# A nanobody against a Dehalococcoides lectin MOA-related protein

The target, a lectin MOA-related protein from Dehalococcoides (possibly one domain of it): MKPLVMTAEEAFSILHKLHVKTIMIDDELLYYLTEEDWLPILKEASANLPQYQPDRFDCDNFSIAVIAHISEKYRLNSCGMARGESPQGYHAWNVILTEHGPKFFEPQTCTLFEFNGGGYSADMVYFG

The starting binder, a nanobody: EVQLVESGGGLVQPGGSLTLSCAASGSLSSMSALAWYRQAPGKKRELVAGIASDGNPNYMDSVKGRFTISRDNAKNSVYLQMNSLRAEDTAVYYCAAQDLSGRTLKEYWGQGTLVTVSS

Here is the predicted structure of the unmutated complex.
Amino acid sequence: MKPLVMTAEEAFSILHKLHVKTIMIDDELLYYLTEEDWLPILKEASANLPQYQPDRFDCDNFSIAVIAHISEKYRLNSCGMARGESPQGYHAWNVILTEHGPKFFEPQTCTLFEFNGGGYSADMVYFG
Amino acid sequence: EVQLVESGGGLVQPGGSLTLSCAASGSLSSMSALAWYRQAPGKKRELVAGIASDGNPNYMDSVKGRFTISRDNAKNSVYLQMNSLRAEDTAVYYCAAQDLSGRTLKEYWGQGTLVTVSS
Repeated sequence: MKPLVMTAEEAFSILHKLHVKTIMIDDELLYYLTEEDWLPILKEASANLPQYQPDRFDCDNFSIAVIAHISEKYRLNSCGMARGESPQGYHAWNVILTEHGPKFFEPQTCTLFEFNGGGYSADMVYFG
Repeated sequence: EVQLVESGGGLVQPGGSLTLSCAASGSLSSMSALAWYRQAPGKKRELVAGIASDGNPNYMDSVKGRFTISRDNAKNSVYLQMNSLRAEDTAVYYCAAQDLSGRTLKEYWGQGTLVTVSS
């Protein structure tokens, strides 16, 4: 599979229009995938993660583990962290860039959904 | 193709209990995610409880300790045990499943079952 590319400026503009208050993008170019190509990667990245442990392996650790797996194996920087309000309270999860824009991924339940869907609202997005 | 059918909704007094059931026409064991969502009038649909095939369940904050999601692979069913019901739990509840293993996201939704919590 060959990644798609957008500039950090393009990604920032998309997220800003979606009302994300804090946007941090470390690289000048973001290498991303179609949704079709993301699906098996997201399933793989969330497999075999440790059980939830408060303060030792919780929502932010799930998100970080997914990002690290994807970065290490696939050399992609388009899976990032989101933080914000969710049905679970203030929470951390993942955001991915696709050909249809950003999408949310909940690594604890391996669930992909629309940006700002499912009761999730990101106030911070970080792509490293 | 999987079809999902919810049952068990109804009218219940505050403090009461209901068990919602979701029966699948196909195997649930291959699904990457199983969940219950709800939608109250004038509100956006929101995740109530979810579980991945190999993960712990998670719950929306307001239902923790009151609701329990479970699955029974032998019966191809997902359940939501709802205890200590409150008026704010009034909504249409939907069972959902996702399969991320294929080339396209396969997402299945039930028709919904109404839960009304009222004196």

The site includes a helical stretch of the target with acidic Glu36 and Asp37, hydrophobic Leu39 and basic Lys43. It also takes in loop residues Leu49 to Tyr52, a loop bearing Pro87 and Gln88, and a strand-and-loop segment from Phe105 to Leu112. The nanobody meets it with its three binding loops, CDR1, CDR2 and CDR3, and part of its framework. Numbering is sequential along each chain, without an antibody scheme.

All structures and binding changes here come from computation, and none is measured. Each variant makes one swap in the running best, which at first is the starting binder.

## The CDR1 and CDR3 loops

Would Ser32Phe help or hurt the interaction with the target?

Prediction: Hurt. The starting binder remains the running best.

Ser32, in CDR1, only grazes the target's Thr109 and Cys110. With phenylalanine there, the binder cannot be placed reliably. A large aromatic ring may be a poor fit so close to the target.

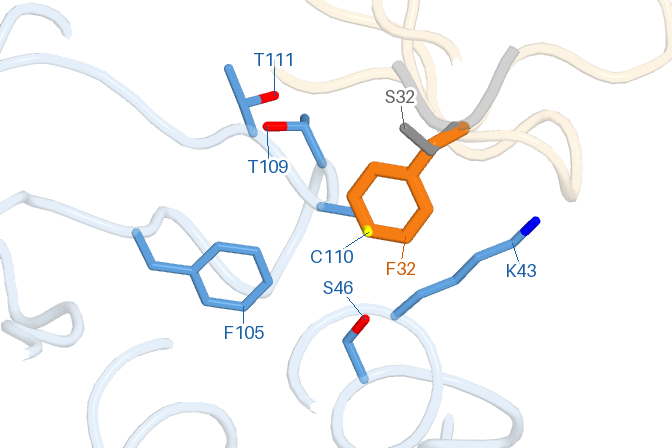
Ser32Phe laid onto the earlier pose, with the old side chain gray, the new one orange and target residues, including Lys43, Thr109 and Cys110, blue. Each close-up shows one of several predicted models, with close polar atoms joined by dashes; the text follows the consensus of the predictions, so the two can differ.

Would the Leu105Tyr variant hurt the binder's grip on the target?

Prediction: Yes, it would weaken binding, so leucine stays.

Leu105, in CDR3, rests against the target's Leu39, a simple hydrophobic pairing. The tyrosine variant has no dependable pose. Its longer, rigid, hydroxyl-tipped side chain probably matches that patch less well.

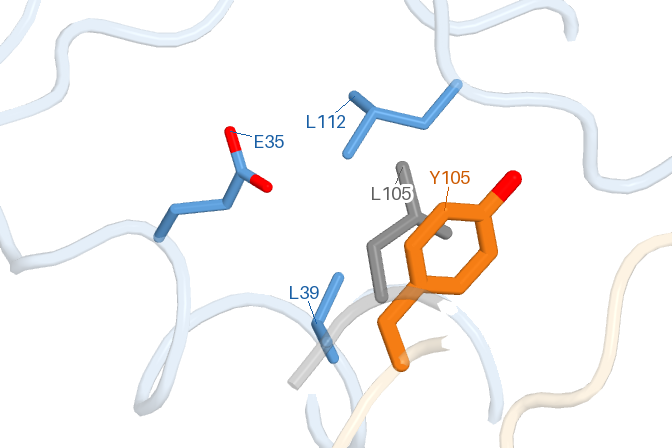
Leu105Tyr laid onto the earlier pose, beside target Glu35, Leu39 and Leu112.

## Along the target's exposed backbone

What verdict would you give Asp54Asn for binding the target?

Prediction: Favourable; binding goes up, and this variant becomes the running best.

Asp54, in CDR2, has no lasting contact, whereas Asn54 hydrogen-bonds to the backbone of target Leu49. An amide can donate a hydrogen bond to a backbone carbonyl and a charged carboxylate cannot, which may explain the gain. Binder Asn56 also gains a bond to the backbone of target Pro50, while framework Leu47 loses its backbone bond with target Gly118.

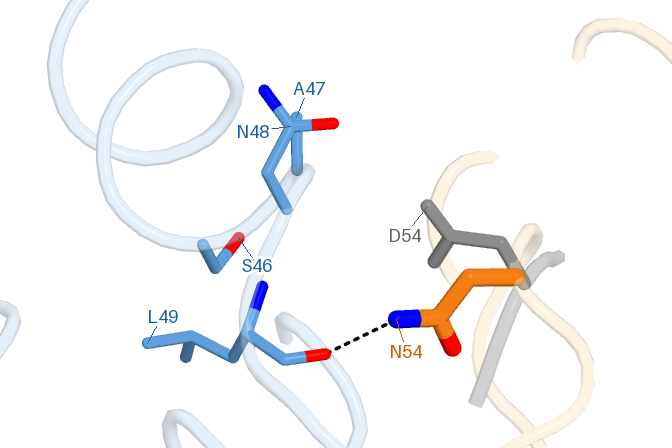
Asp54Asn beside target Ser46, Ala47, Asn48 and Leu49.

Is binding better after Ser32Asn, or not?

Prediction: Better, yes. The swap is carried forward alongside Asp54Asn.

Serine only brushes the target's Lys43, Thr109 and Cys110. Asparagine sits against Cys110 and hydrogen-bonds to its backbone, so a little more polar reach seems useful. Elsewhere, binder Leu100 gains contact with target Leu112, while binder Asn58 gives up a hydrogen bond to target Gln88 and contact with Gln108.

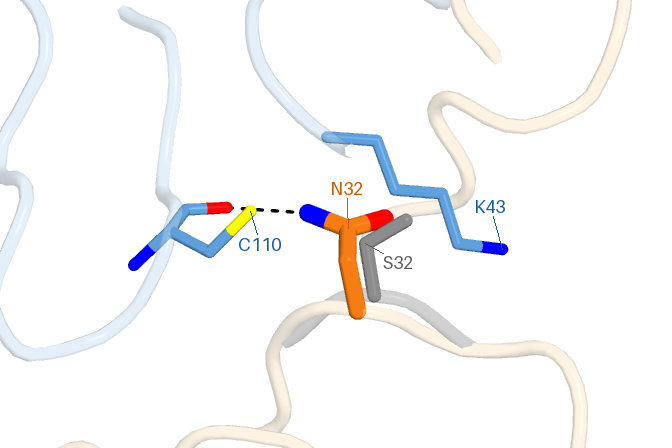
Ser32Asn with target Lys43 and Cys110.

## CDR2 beside target Gln88

Is Asn58Arg an upgrade over the running best for binding?

Prediction: No, it's a large downgrade, and Asn58 stays.

Binder Asn58 lies against the target's Gln88 and Thr109. Arginine leaves the pose uncertain, perhaps because a long, charged side chain is hard to fit between these target loops.

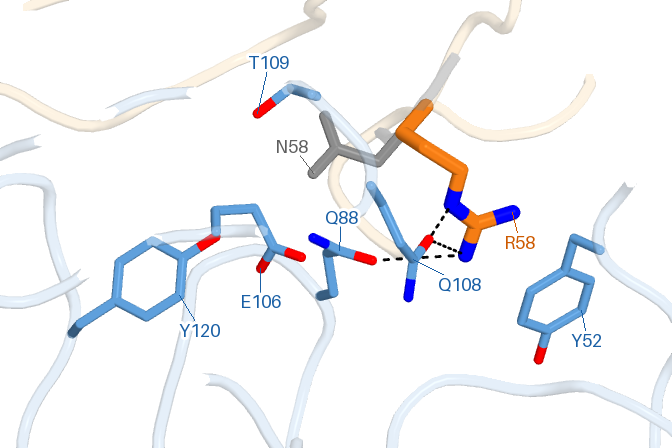
Asn58Arg among target residues including Tyr52, Gln88, Gln108 and Thr109.

## CDR3 and CDR1 along the helix

Would Thr104Tyr help or hurt the interaction?

Prediction: Hurt. The running best keeps threonine.

At this CDR3 position, threonine and tyrosine alike only skim the target's Leu39. The extra bulk adds no firm contact, and the contacts do not explain the loss.

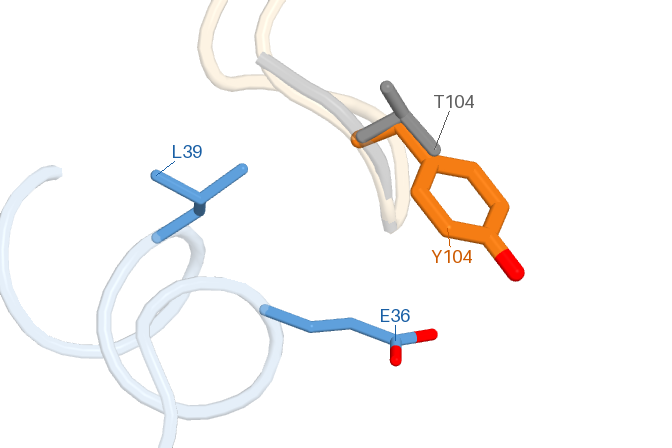
Thr104Tyr near target Glu36 and Leu39.

Would the Arg103Phe variant loosen the binder's grip?

Prediction: Yes, it would weaken binding greatly, so the swap is dropped.

Arg103, in CDR3, leans on the target's Glu36 and forms salt bridges with Glu36 and Asp37. Phenylalanine has no charge to offer this acidic patch, and the variant finds no convincing placement. Lost charge pairing is the likely cause.

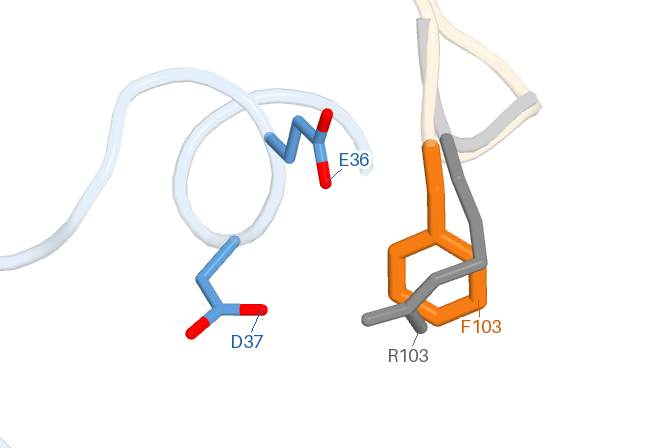
Arg103Phe with target Glu36 and Asp37.

What verdict would you give Asn32Leu?

Prediction: Strongly unfavourable; binding falls a long way, and Asn32 stays.

Binder Asn32 touches target Cys110 and hydrogen-bonds to its backbone. Leucine is similar in size, but its side chain cannot make that bond, and no reliable pose emerges. This suggests that polarity matters here, beyond simply filling space.

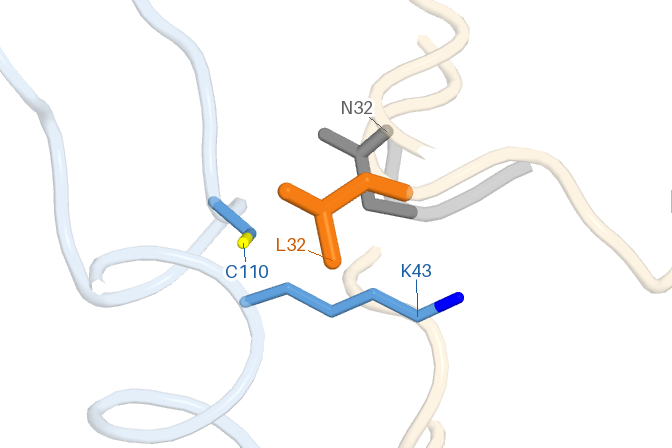
Asn32Leu beside target Lys43 and Cys110.

## Around the target's Phe105 to Leu112 segment

Is binding better after Ala52Thr, or not?

Prediction: Better, and by a wide margin. The swap joins Asn32 and Asn54 in the running best.

Ala52, in CDR2, contacts target Thr109, while threonine contacts Gln108 instead. Binder Asn32 trades its bond to the target's Cys110 backbone for hydrogen bonds to Ser46 and the Lys43 backbone, and settles against Ala47. Binder Ala33 loses contact with target Thr111, as does binder Asn58 with target Thr109. The larger, branched side chain may adjust how the binder sits, letting CDR1 engage the helix.

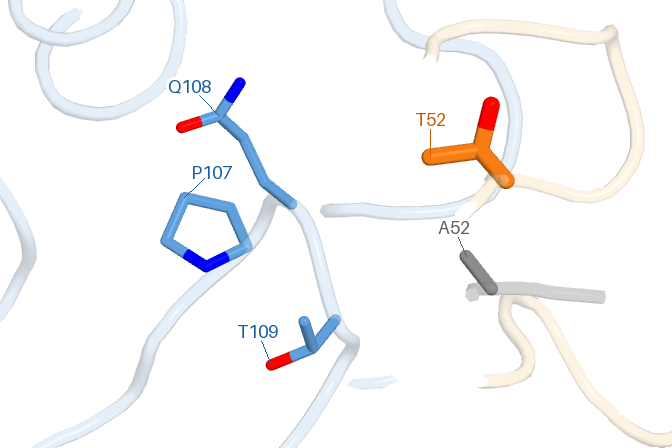
Ala52Thr with target Pro107, Gln108 and Thr109.

Is Leu100Phe an upgrade over the running best?

Prediction: No, it's a steep downgrade, and leucine is retained.

Leu100, in CDR3, nestles in a largely hydrophobic pocket formed by target Leu39, Leu42, Lys43, Phe105 and Cys110. Phenylalanine contacts only Leu39 and Leu112. Binder Asn32 loses its helix contacts and returns to bonding with the target's Cys110 backbone. New contacts from binder Thr52 to target Thr109, and from binder Asn54 to the target's Ala47 backbone, do not make up the difference. The flat ring apparently fits the pocket less well than branched leucine.

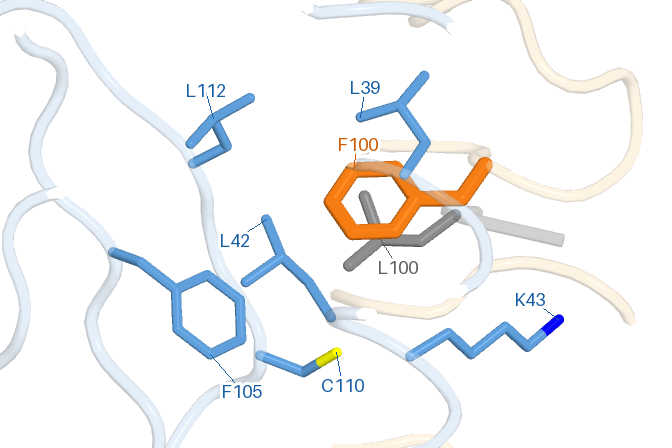
Leu100Phe among target Leu39, Leu42, Lys43, Phe105, Cys110 and Leu112.

Would Pro57Ala help or hurt the interaction with the target?

Prediction: Hurt, and badly. Proline stays.

Pro57, in CDR2, makes only glancing contact with target Gln108, and alanine makes no consistent contact. Yet binder Asn32 again loses its hold on target Lys43, Ser46 and Ala47, even as binder Thr52 gains contact with target Thr109, and binder Asn58 and Asp61 with target Gln88. Proline restricts the backbone, so its value may lie in shaping the loop.

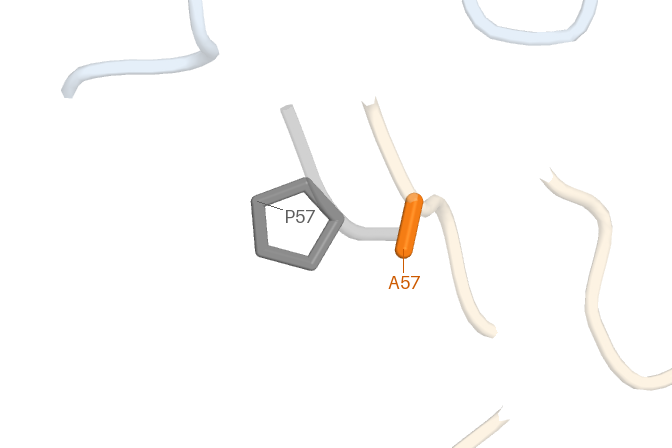
Pro57Ala, with no target residue close enough to be drawn.

## CDR2 and CDR1 at the target's loops and helix

Would the Asn56Tyr variant hurt the binder's grip on the target?

Prediction: Yes, it would weaken binding sharply, and it is set aside.

Asn56, in CDR2, hydrogen-bonds to the backbone of target Pro50 and Tyr52 and fits against Gln51, Tyr52 and Phe62. The tyrosine variant has no trustworthy pose. A bulky ring probably cannot reproduce the amide's bonds in such a close-fitting niche.

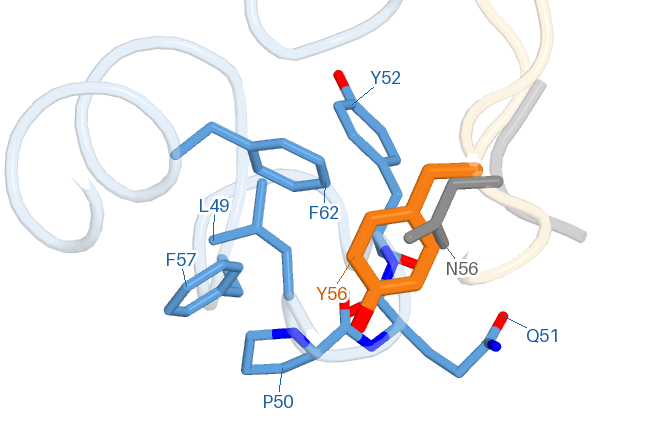
Asn56Tyr laid onto the earlier pose, with target residues including Pro50, Gln51, Tyr52 and Phe62.

What verdict would you give Asn54His for binding?

Prediction: Very unfavourable; binding drops steeply, so Asn54 stays.

Binder Asn54 bonds to the backbone of target Leu49, and with histidine the binder's placement becomes doubtful. Histidine can also donate a hydrogen bond, but its ring may be too bulky or badly angled. Taken with the aspartate result, this points to a need for a small, neutral donor.

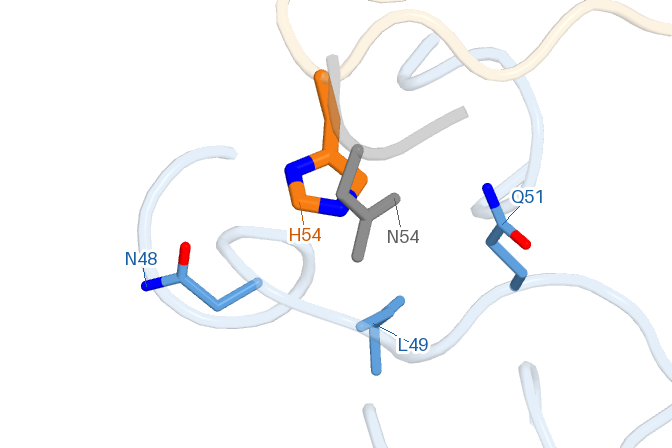
Asn54His beside target Asn48, Leu49 and Gln51.

Is binding better after Ala35Asn, or not?

Prediction: Not. It's worse, and alanine remains.

Ala35, in CDR1, scarcely reaches target Thr109, while asparagine makes a hydrogen bond to Thr111. Binder Asn54 switches its backbone partner from target Leu49 to Ala47, and binder Asp61 gains contact with target Gln88. However, binder Ser30 loses its bond to target Lys43, and binder Thr52 leaves target Gln108. The new bond seems to cost more in rearrangement than it returns.

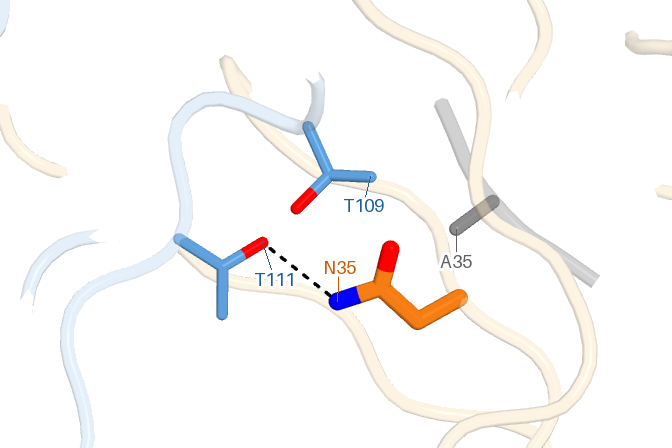
Ala35Asn with target Thr109 and Thr111.

Is Asn56His an upgrade over the running best for binding?

Prediction: No, it's a major downgrade. Asn56 is kept.

Histidine is smaller than tyrosine, yet it too gives no reliable pose. Bonding to the backbone of target Pro50 and Tyr52 appears to depend on asparagine's compact shape, which neither ring shares.

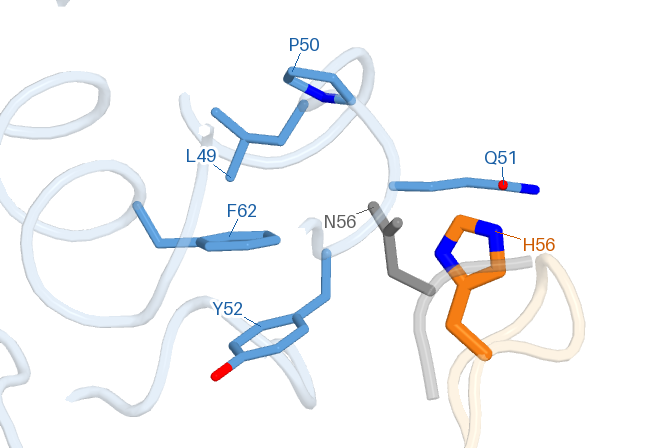
Asn56His among target Leu49, Pro50, Gln51, Tyr52 and Phe62.

Would Asn32Asp help or hurt the interaction?

Prediction: Hurt, severely. The running best is unchanged.

Binder Asn32 bonds to the target's Ser46 and Lys43 backbone and touches Ala47 and Cys110. Aspartate instead lies against Lys43 in a salt bridge, and the pose shifts. Binder Ser30, Ala33 and Leu47 lose contacts with target Lys43, Thr109 and Pro87 respectively, while binder Glu46, Asn54 and Ser101 gain others. The salt bridge appears to be a poor exchange for the amide's ability to donate hydrogen bonds.

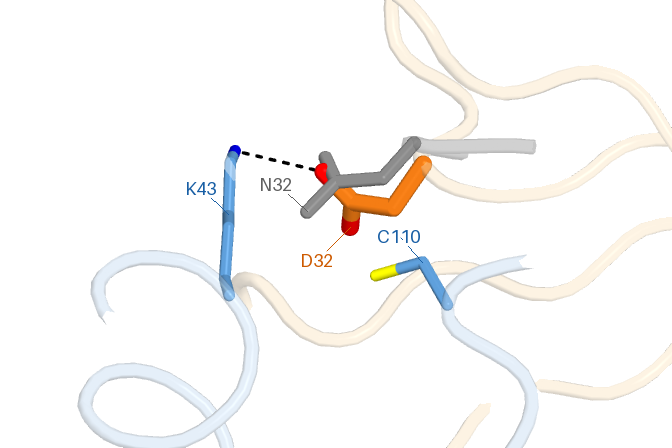
Asn32Asp, with the old binder laid onto the new pose, beside target Lys43 and Cys110.

## The whole interface

The best design overall combines Ser32Asn, Ala52Thr and Asp54Asn, and is predicted to bind far better than the starting binder.

Its sequence: EVQLVESGGGLVQPGGSLTLSCAASGSLSSMNALAWYRQAPGKKRELVAGITSNGNPNYMDSVKGRFTISRDNAKNSVYLQMNSLRAEDTAVYYCAAQDLSGRTLKEYWGQGTLVTVSS

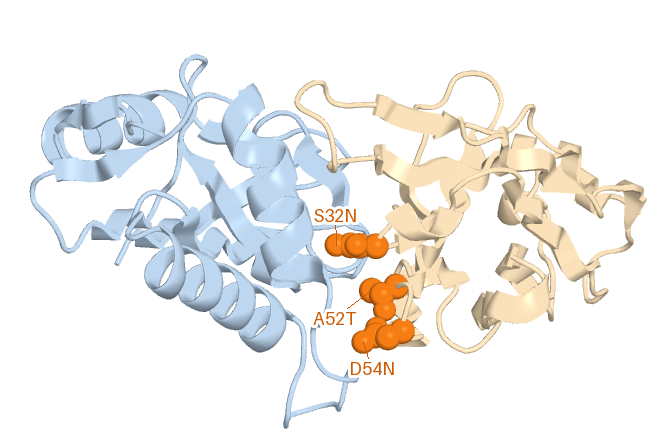
The final complex, with the target pale blue, the binder pale orange and the side chains that differ from the start as orange spheres.

The predictions favor compact, neutral amides facing this target's exposed backbone: binder Asn32 at the helix, and Asn54 and Asn56 along the target's Leu49 to Tyr52 loop. Elsewhere in CDR2, they prefer threonine to alanine at 52, proline to alanine at 57 and asparagine to arginine at 58.

In CDR3, they favor leucine at 100 for the hydrophobic pocket, leucine at 105 against target Leu39, and positively charged Arg103 beside target Glu36 and Asp37. Binder Gln98 and the framework residues near target Pro87 and Gln88 also take part in the modelled interface, though no variant tests them.

The predictions disfavor aromatic rings at binder positions 32, 54, 56, 100 and 103 to 105, aspartate at 32 or 54, leucine at 32 and asparagine at 35. They also argue against adding a hydrogen bond or salt bridge at the expense of the contacts around it.